The target is a DUF2384 domain-containing protein from Kordiimonadales.

Target sequence: MKNKRVDKVQNKRLAPMGLRAFFKLAESWDLSVEQQMVLLGRPSRSTFYNWRAGKISGVPHDTLSRLSQLMAIHHSLHTLFDDDDQATNWIFQPNAQLAGQSALNRLLEGEVMDLHVVRTYLDGMAQIQ

Starting minibinder sequence: DDEDEDFDIFEAFFYAFDLVRDDDPEEIEEFLRALLEFIDSFGRTFRNNDDLSGAAKRLLRELEDVIEKFEKR

Backbone model:
Amino acid sequence: MKNKRVDKVQNKRLAPMGLRAFFKLAESWDLSVEQQMVLLGRPSRSTFYNWRAGKISGVPHDTLSRLSQLMAIHHSLHTLFDDDDQATNWIFQPNAQLAGQSALNRLLEGEVMDLHVVRTYLDGMAQIQ
Amino acid sequence: DDEDEDFDIFEAFFYAFDLVRDDDPEEIEEFLRALLEFIDSFGRTFRNNDDLSGAAKRLLRELEDVIEKFEKR
């Protein structure tokens, strides 16, 4: 049996909470509007502000995938670091394992694969502990 | 591959709870119950795939525990 993708009904039920979680994460990472839009897959400004206001009927599947990667990144950071400030600050520090970029700068290159690279790196670190 | 991605999305949305736990309790409870329904349905749909159904059952147990503790608040 071929699996089902997250269908439109599930998207409409998941997206509001996923975006709410994202906006809390964006606040803790002190992200600009432009940085937030990059991570969300570059919605139009009107769409972005509708999402910020809670006016969400669904999002592109690409945006769901991005939200899932960012939530997994947050989870792994807080598995690795007991102190919330340390977990948050880690994403700003240059990282030799990311070719000298910070994790945030890698995420802001803006493709879903960039999020996946950071997520996978953090998942590997969390398993070592 | 596509089914692994869909499960990963559901699992990641369970992690969203850590970010939103202080929001409106009724909205969060409804979200957690909707997620429980999706994961249970996913496990039944893929019951012949041991890896996927096993992962769904583990996540379902964790989610049920979270819902139980949340309802006691």
């Amino acid at each position: 049996m071929k699996n089902k993708r997250v269908d439109k009904v599930q998207n409409k039920r998941l997206a509001p909470m996923g975006l709410r979680a994202f906006f809390k994460l964006a606040e803790s990472w002190d992200l600009s509007v432009e940085q937030q839009m990059v991570l969300l897959g570059r919605p139009s400004r009107s769409t972005f502000y509708n999402w910020r206001a809670g006016k969400i009927s669904g999002v592109p599947h690409d945006t769901l995938s991005r939200l899932s990667q960012l939530m997994a990144i947050h989870h792994s950071l807080h598995t690795l670091f007991d102190d919330d400030d340390q977990a948050t600050n880690w994403i700003f520090q240059p990282n030799a394992q990311l070719a000298g970029q910070s994790a945030l700068n890698r995420l802001l290159e803006g493709e879903v694969m960039d999020l996946h690279v950071v997520r996978t790196y953090l998942d590997g670190m969390a398993q070592i502990q | 591959d596509d089914e692994d991605e869909d499960f990963d999305i559901f699992e990641a949305f369970f992690y969203a709870f850590d970010l939103v736990r202080d929001d409106d309790p009724e909205e969060i409870e409804e979200f957690l119950r909707a997620l429980l329904e999706f994961i249970d349905s996913f496990g039944r749909t893929f019951r012949n795939n041991d890896d996927l159904s096993g992962a769904a059952k583990r996540l379902l147990r964790e989610l049920e525990d979270v819902i139980e503790k949340f309802e006691k608040r």

All structures and outcomes below are a model's predictions, not laboratory measurements.

The takeaway for R33→N is that predicted binding deteriorates relative to the starting design, the initial baseline. Neither arginine nor asparagine makes a lasting target contact from this site in binder helix 2, but binder F38 loses its packing against target R13. Asparagine is a poorer helix former than arginine, so the cost may arise indirectly, through a less stable helix.

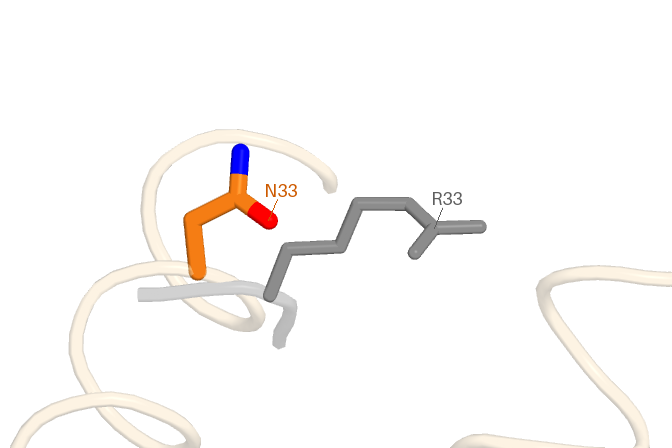
R33→N is shown with the old side chain in gray and the new one in orange; target residues, blue in other close-ups, are too distant to be drawn. Only one of the repeated predictions is pictured each time, with dashes for its possible hydrogen bonds; only those that persist from model to model count as bonds in the text.

For V20→E, predicted binding goes down sharply. In the baseline, this helix 1 valine nestles among target M17, R20, A21 and K24, whereas the variant cannot be placed reliably on the target. Although the nearby arginine and lysine might seem to invite an acid, the site probably presents mostly nonpolar surface, where burying a carboxylate is costly.

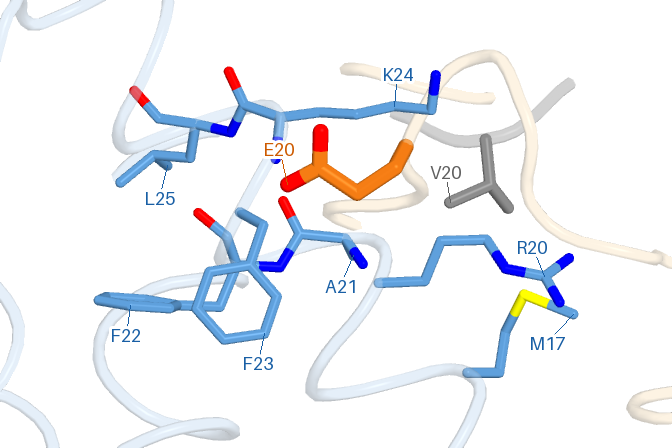
V20→E is overlaid on the baseline pose, with target residues including M17, R20, A21 and K24.

Per the model, V20→I/D23→E probably leaves recognition of the target intact. Isoleucine keeps valine's contacts with target M17 and A21 but not those with R20 and K24. In the binder's adjoining loop, E23 retains aspartate's salt bridges to target R20 and K24, and its longer side chain also lies against them. Both replacements preserve the local chemistry, which may explain the even result. Neither is retained here.

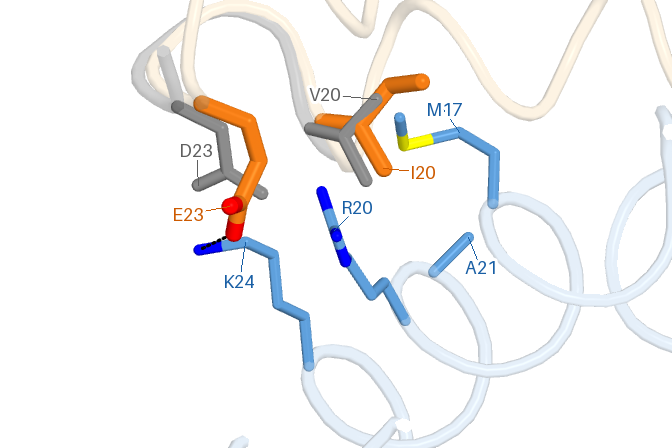
V20→I/D23→E is shown with target M17, R20, A21 and K24.

Relative to the baseline, F38→L lowers computed affinity. The helix 2 phenylalanine rests against target Q10, R13 and L14, while leucine reaches Q10 and L14 but not R13. Binder L19 also loses contact with target L25. Hydrophobicity alone appears insufficient here, perhaps because a broad aromatic ring covers this stretch of target helix more fully.

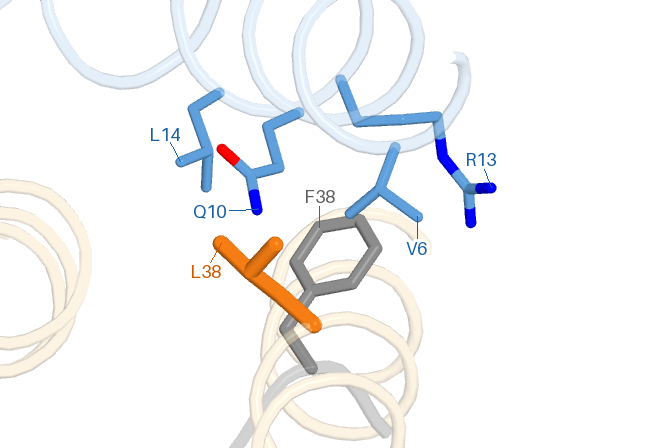
F38→L is shown with target V6, Q10, R13 and L14.

Variant I28→L behaves in the model as a compromised binder. I28, in helix 2, only grazes target M17, and leucine has no persistent target contact. Elsewhere, binder E27 gains packing against target R20, and binder F38 exchanges target R13 for V6. Because the old and new side chains are isomers, the result suggests that shape at position 28 influences how helix 2 sits.

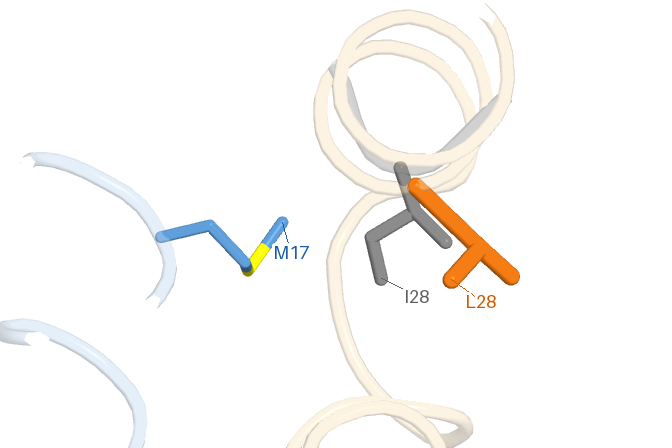
I28→L is shown with target M17.

According to the model, E27→G/E37→D probably lowers affinity. These helix 2 glutamates form salt bridges in the baseline, E27 with target R20 and E37 with target R13. The variant's placement is too uncertain to assign new contacts. Glycine removes a charge and can loosen a helix, while aspartate keeps the charge on a shorter arm, so either replacement could contribute.

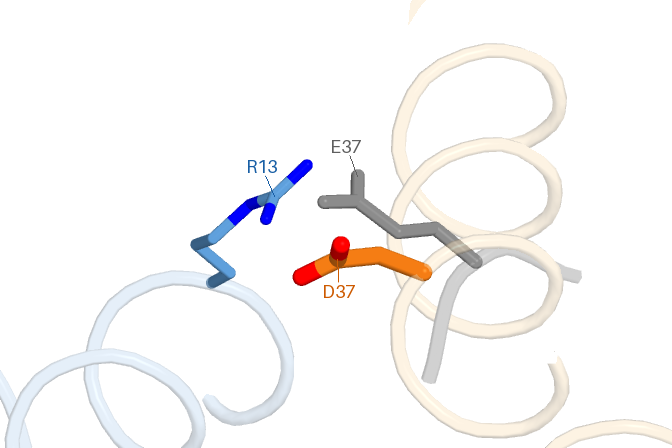
E37→D is overlaid on the baseline pose beside target R13.

The result for F46→L is that modelled binding deteriorates. F46 lies in helix 2 and has no sustained contact with the target, yet with leucine the complex has no dependable predicted arrangement. Direct contacts do not explain this, although the ring may support the binder's own fold.

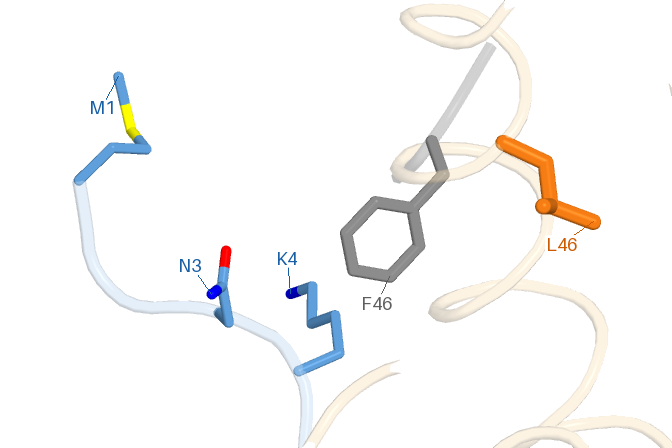
F46→L is shown with target M1, N3 and K4.

With V20→Q, expected binding goes down steeply. Valine's fit among target M17, R20, A21 and K24 again gives way to a poorly defined complex. Glutamine is uncharged, so charge alone is unlikely to explain the earlier glutamate result. Together with the tolerated isoleucine, these variants point to a preference for a nonpolar, β-branched side chain.

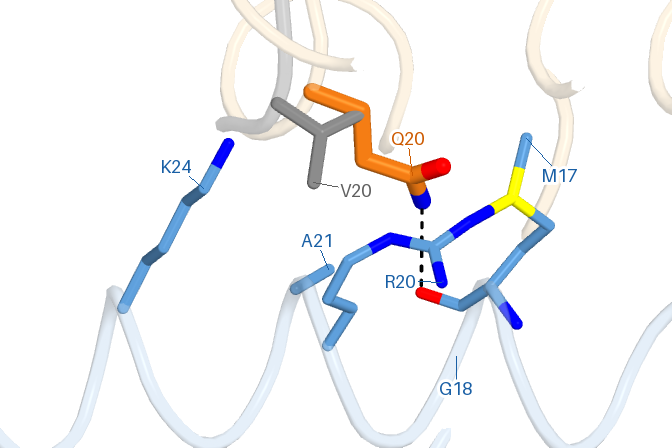
V20→Q is shown with target M17, G18, R20, A21 and K24.

Per the model, I9→T/A34→H probably preserves recognition of the target. Threonine maintains the helix 1 isoleucine's contact with target V6. In helix 2, where alanine merely brushes target R13, histidine lies against that arginine and hydrogen-bonds to both it and target Q10. Binder F38, however, loses its contacts with target Q10, R13 and L14. The new interactions may offset the lost ones, and the starting design remains the baseline.

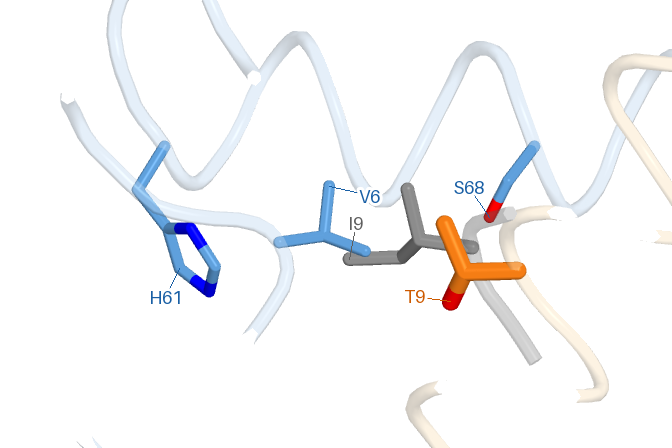
I9→T is shown with target V6, H61 and S68.

Against the baseline, T45→K raises predicted affinity. Neither residue at this helix 2 position contacts the target consistently in this comparison, but binder E5 gains a hydrogen bond to target H61. The benefit may be indirect, since lysine suits a helix better than threonine does, though the contacts leave the cause open. K45 is carried forward.

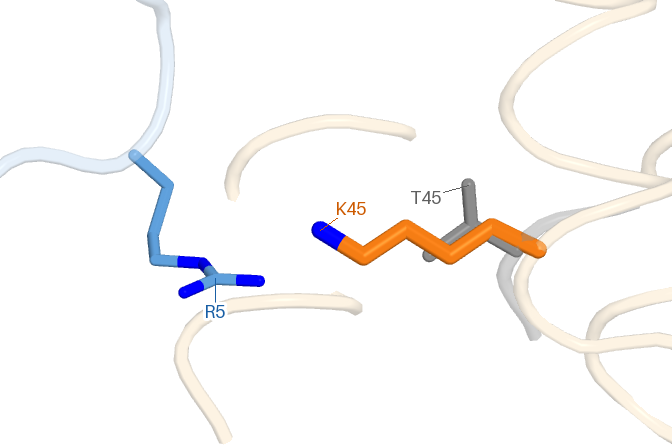
T45→K is shown with target R5.

The takeaway for A12→G is that computed binding improves. The helix 1 alanine sits against target S68, whereas glycine only skims S68 and M71. Farther along the binder helix, D18 gains a hydrogen bond to target H75, and L19 gains contact with target K24. Glycine usually destabilizes helices, but removing a methyl group here may let helix 1 settle more closely onto the target. G12 joins K45 in the baseline.

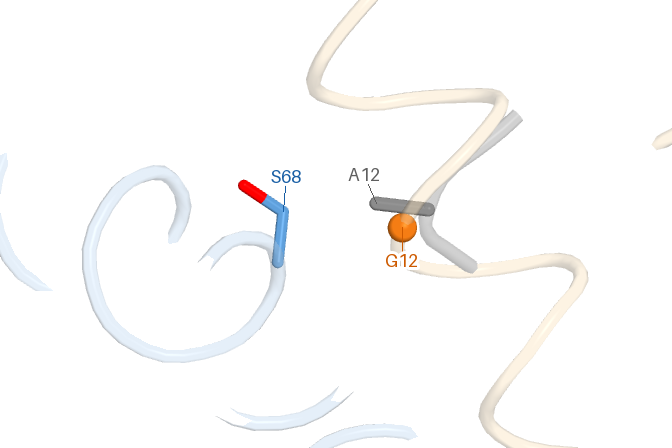
A12→G is shown with target S68.

For I9→H/F38→Q, predicted binding goes down markedly. In the current baseline, I9 contacts target V6, L64 and S68, while H9 makes only a backbone hydrogen bond with S68. Q38 retains none of phenylalanine's packing against target Q10, R13 and L14. The binder shifts, its D6 and F10 losing contacts with the target loop at R5 and V6, and gains such as a salt bridge from binder E30 to target R13 evidently fail to compensate. This variant alone cannot apportion the loss between the replacements.

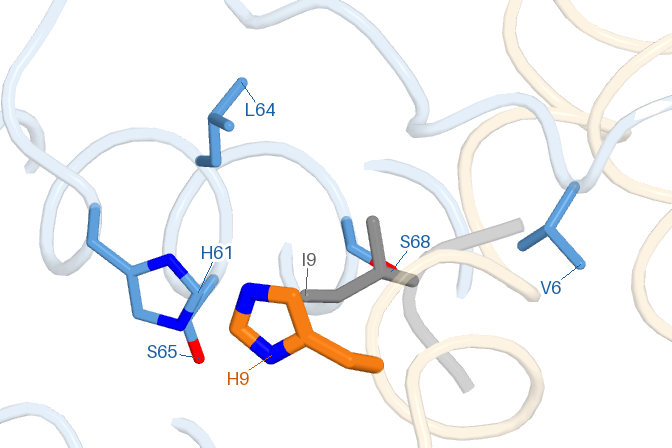
I9→H is shown with target V6, H61, L64, S65 and S68.

In the model, R21→K probably leaves recognition of the target unchanged. This binder loop position has no regular partner on the target with either side chain, and the positive charge is conserved. A salt bridge appears between binder D2 and target R5 without evident benefit, so R21 stays.

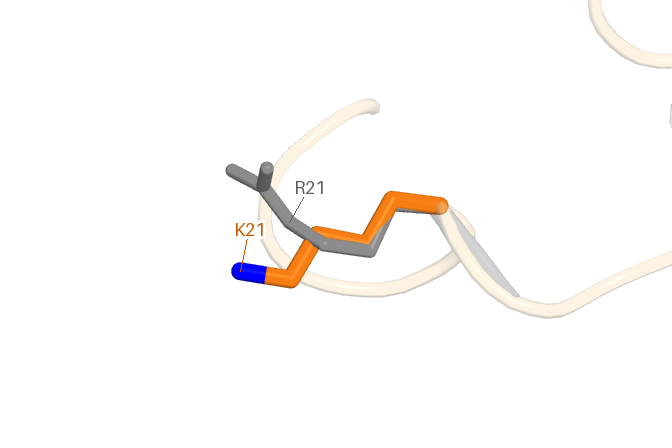
R21→K is shown with no target residue near enough to be drawn.

Compared with the baseline, F38→Q greatly lowers modelled affinity. Glutamine still touches target Q10 but gives up R13 and L14. Helix 1 contacts also rearrange, with binder I9 losing target L64 and gaining H61. This replacement is therefore sufficient for a large loss without I9→H. As with leucine, the likely cause is reduced coverage of the target helix, here compounded by a polar amide near target L14.

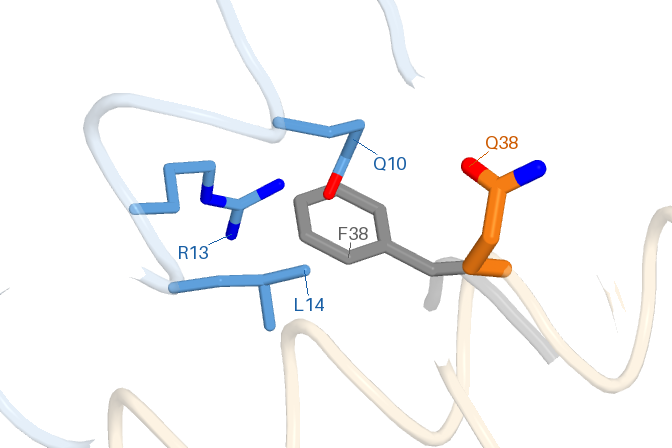
F38→Q is shown with target Q10, R13 and L14.

Variant D23→E/I28→V is predicted to behave as an improved binder. E23 keeps the salt bridges to target R20 and K24 and adds packing against both, while binder V20 loses contact with K24. V28, like isoleucine, makes only glancing contact with target M17. Glutamate's extra reach may help, as may a smaller residue at 28 that, unlike leucine, remains β-branched. Neither is tested alone, and D23→E brings no gain in its earlier pairing with V20→I, so the credit belongs to the combination. Both enter the baseline.

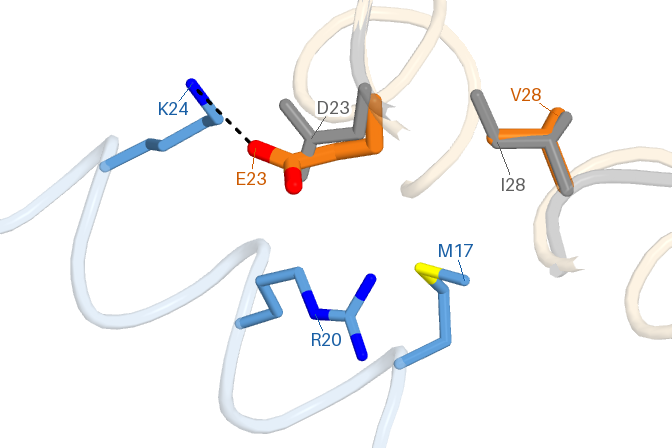
D23→E/I28→V is shown with target M17, R20 and K24.

Per the model, V20→I probably does not alter affinity. Valine and isoleucine both contact target M17 and A21 in this background. The site seems to accommodate an extra methylene without rewarding it, and V20 is kept.

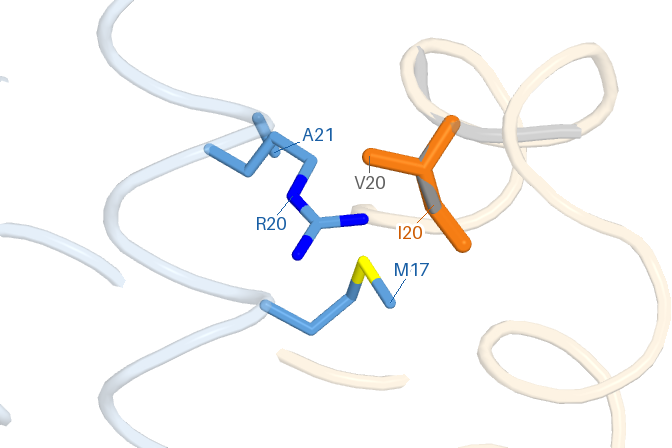
V20→I is shown with target M17, R20 and A21.

The result for F13→L is that expected binding holds steady. From helix 1, phenylalanine fits against target L14, G18, L64, L67 and S68, and leucine reaches all of these except G18. Binder D8 and I9 gain backbone hydrogen bonds with target S68, and binder E30 pairs with target R13, while the salt bridge from binder E11 to target R119 is lost. This leucine-rich pocket appears to accept hydrophobic bulk without requiring a ring. The baseline keeps F13.

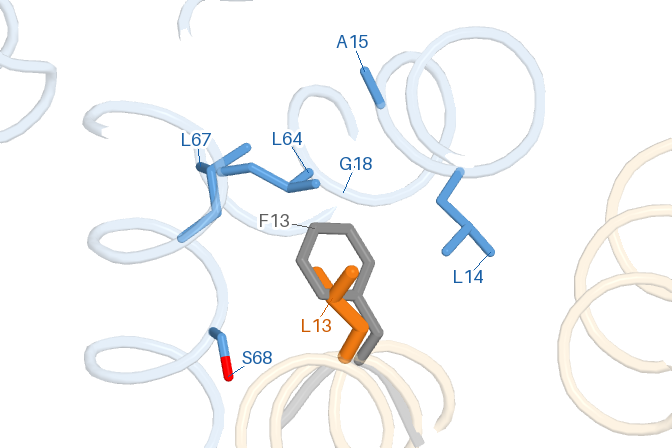
F13→L is shown with target L14, A15, G18, L64, L67 and S68.

Relative to the baseline, I9→L/L19→D lowers predicted affinity. L9 keeps isoleucine's contacts with target V6 and L64 but trades packing against S65 and S68 for a backbone hydrogen bond with S68. Also in helix 1, L19 covers target A21, L25, M71 and H74, whereas aspartate rests only against A21 and hydrogen-bonds to H74. Binder F10 also loses contact with target V6 and L14. Placing a charge on the largely nonpolar patch beneath position 19 is a plausible cause, but neither replacement is isolated, and neither is kept.

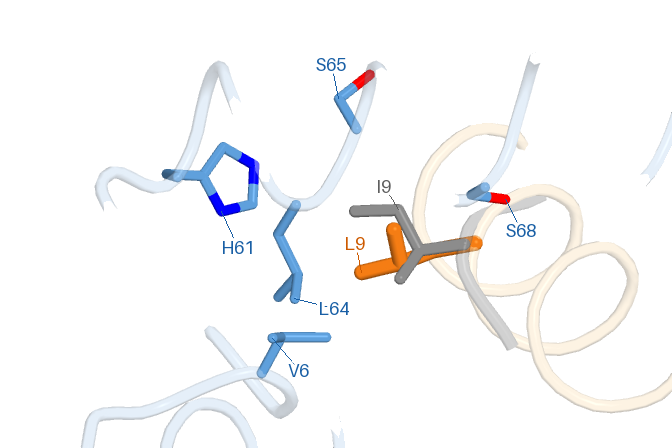
I9→L is shown with target V6, H61, L64, S65 and S68.

The best design overall carries A12→G/D23→E/I28→V/T45→K. It is predicted to bind far better than the starting design, and its interface is modelled with confidence.

Final sequence: DDEDEDFDIFEGFFYAFDLVRDEDPEEVEEFLRALLEFIDSFGRKFRNNDDLSGAAKRLLRELEDVIEKFEKR

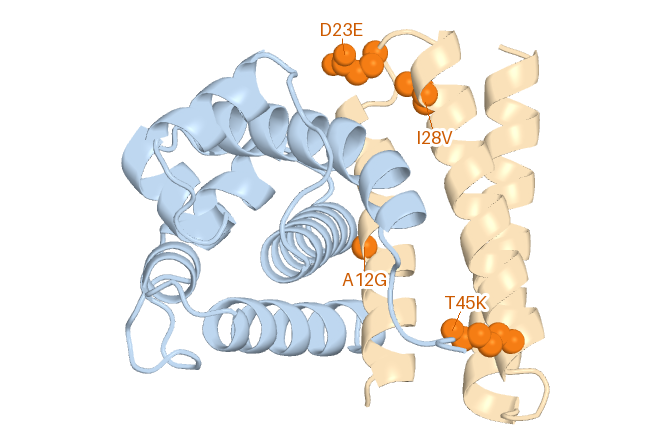
The final complex is shown with the target in pale blue, the binder in pale orange and the side chains that differ from the start as orange spheres.

The predictions favor a binder that lays a hydrophobic face across the target's helices. On binder helix 1, I9 and F10 cover target V6 and nearby leucines, F13 fills the pocket formed by target L14, L64 and L67, and Y15, A16 and L19 gather around target M71. Leucine serves about equally well at position 13, and position 20 takes valine or isoleucine against target M17 and A21. On helix 2, F31 meets target L14 and M17, while position 38 favors phenylalanine against target Q10, R13 and L14.

Around this face, the favored design pairs acids with the target's basic residues: binder E23 with R20 and K24, E27 with R20, E37 with R13, and E11 with R119. Binder E5 and D18 hydrogen-bond to target H61 and H75, respectively. The predictions also prefer glycine to alanine at binder position 12, E23 together with V28, and lysine at 45, which in the final complex lies against target N3 and hydrogen-bonds to its backbone.

They most strongly disfavor glutamate or glutamine at binder position 20 and glutamine at 38. Leucine at 38 and the pairs E27→G/E37→D and I9→L/L19→D also reduce predicted binding. So do I28→L, R33→N and F46→L, which suggests that helix 2 positions need care even where they have little or no contact with the target.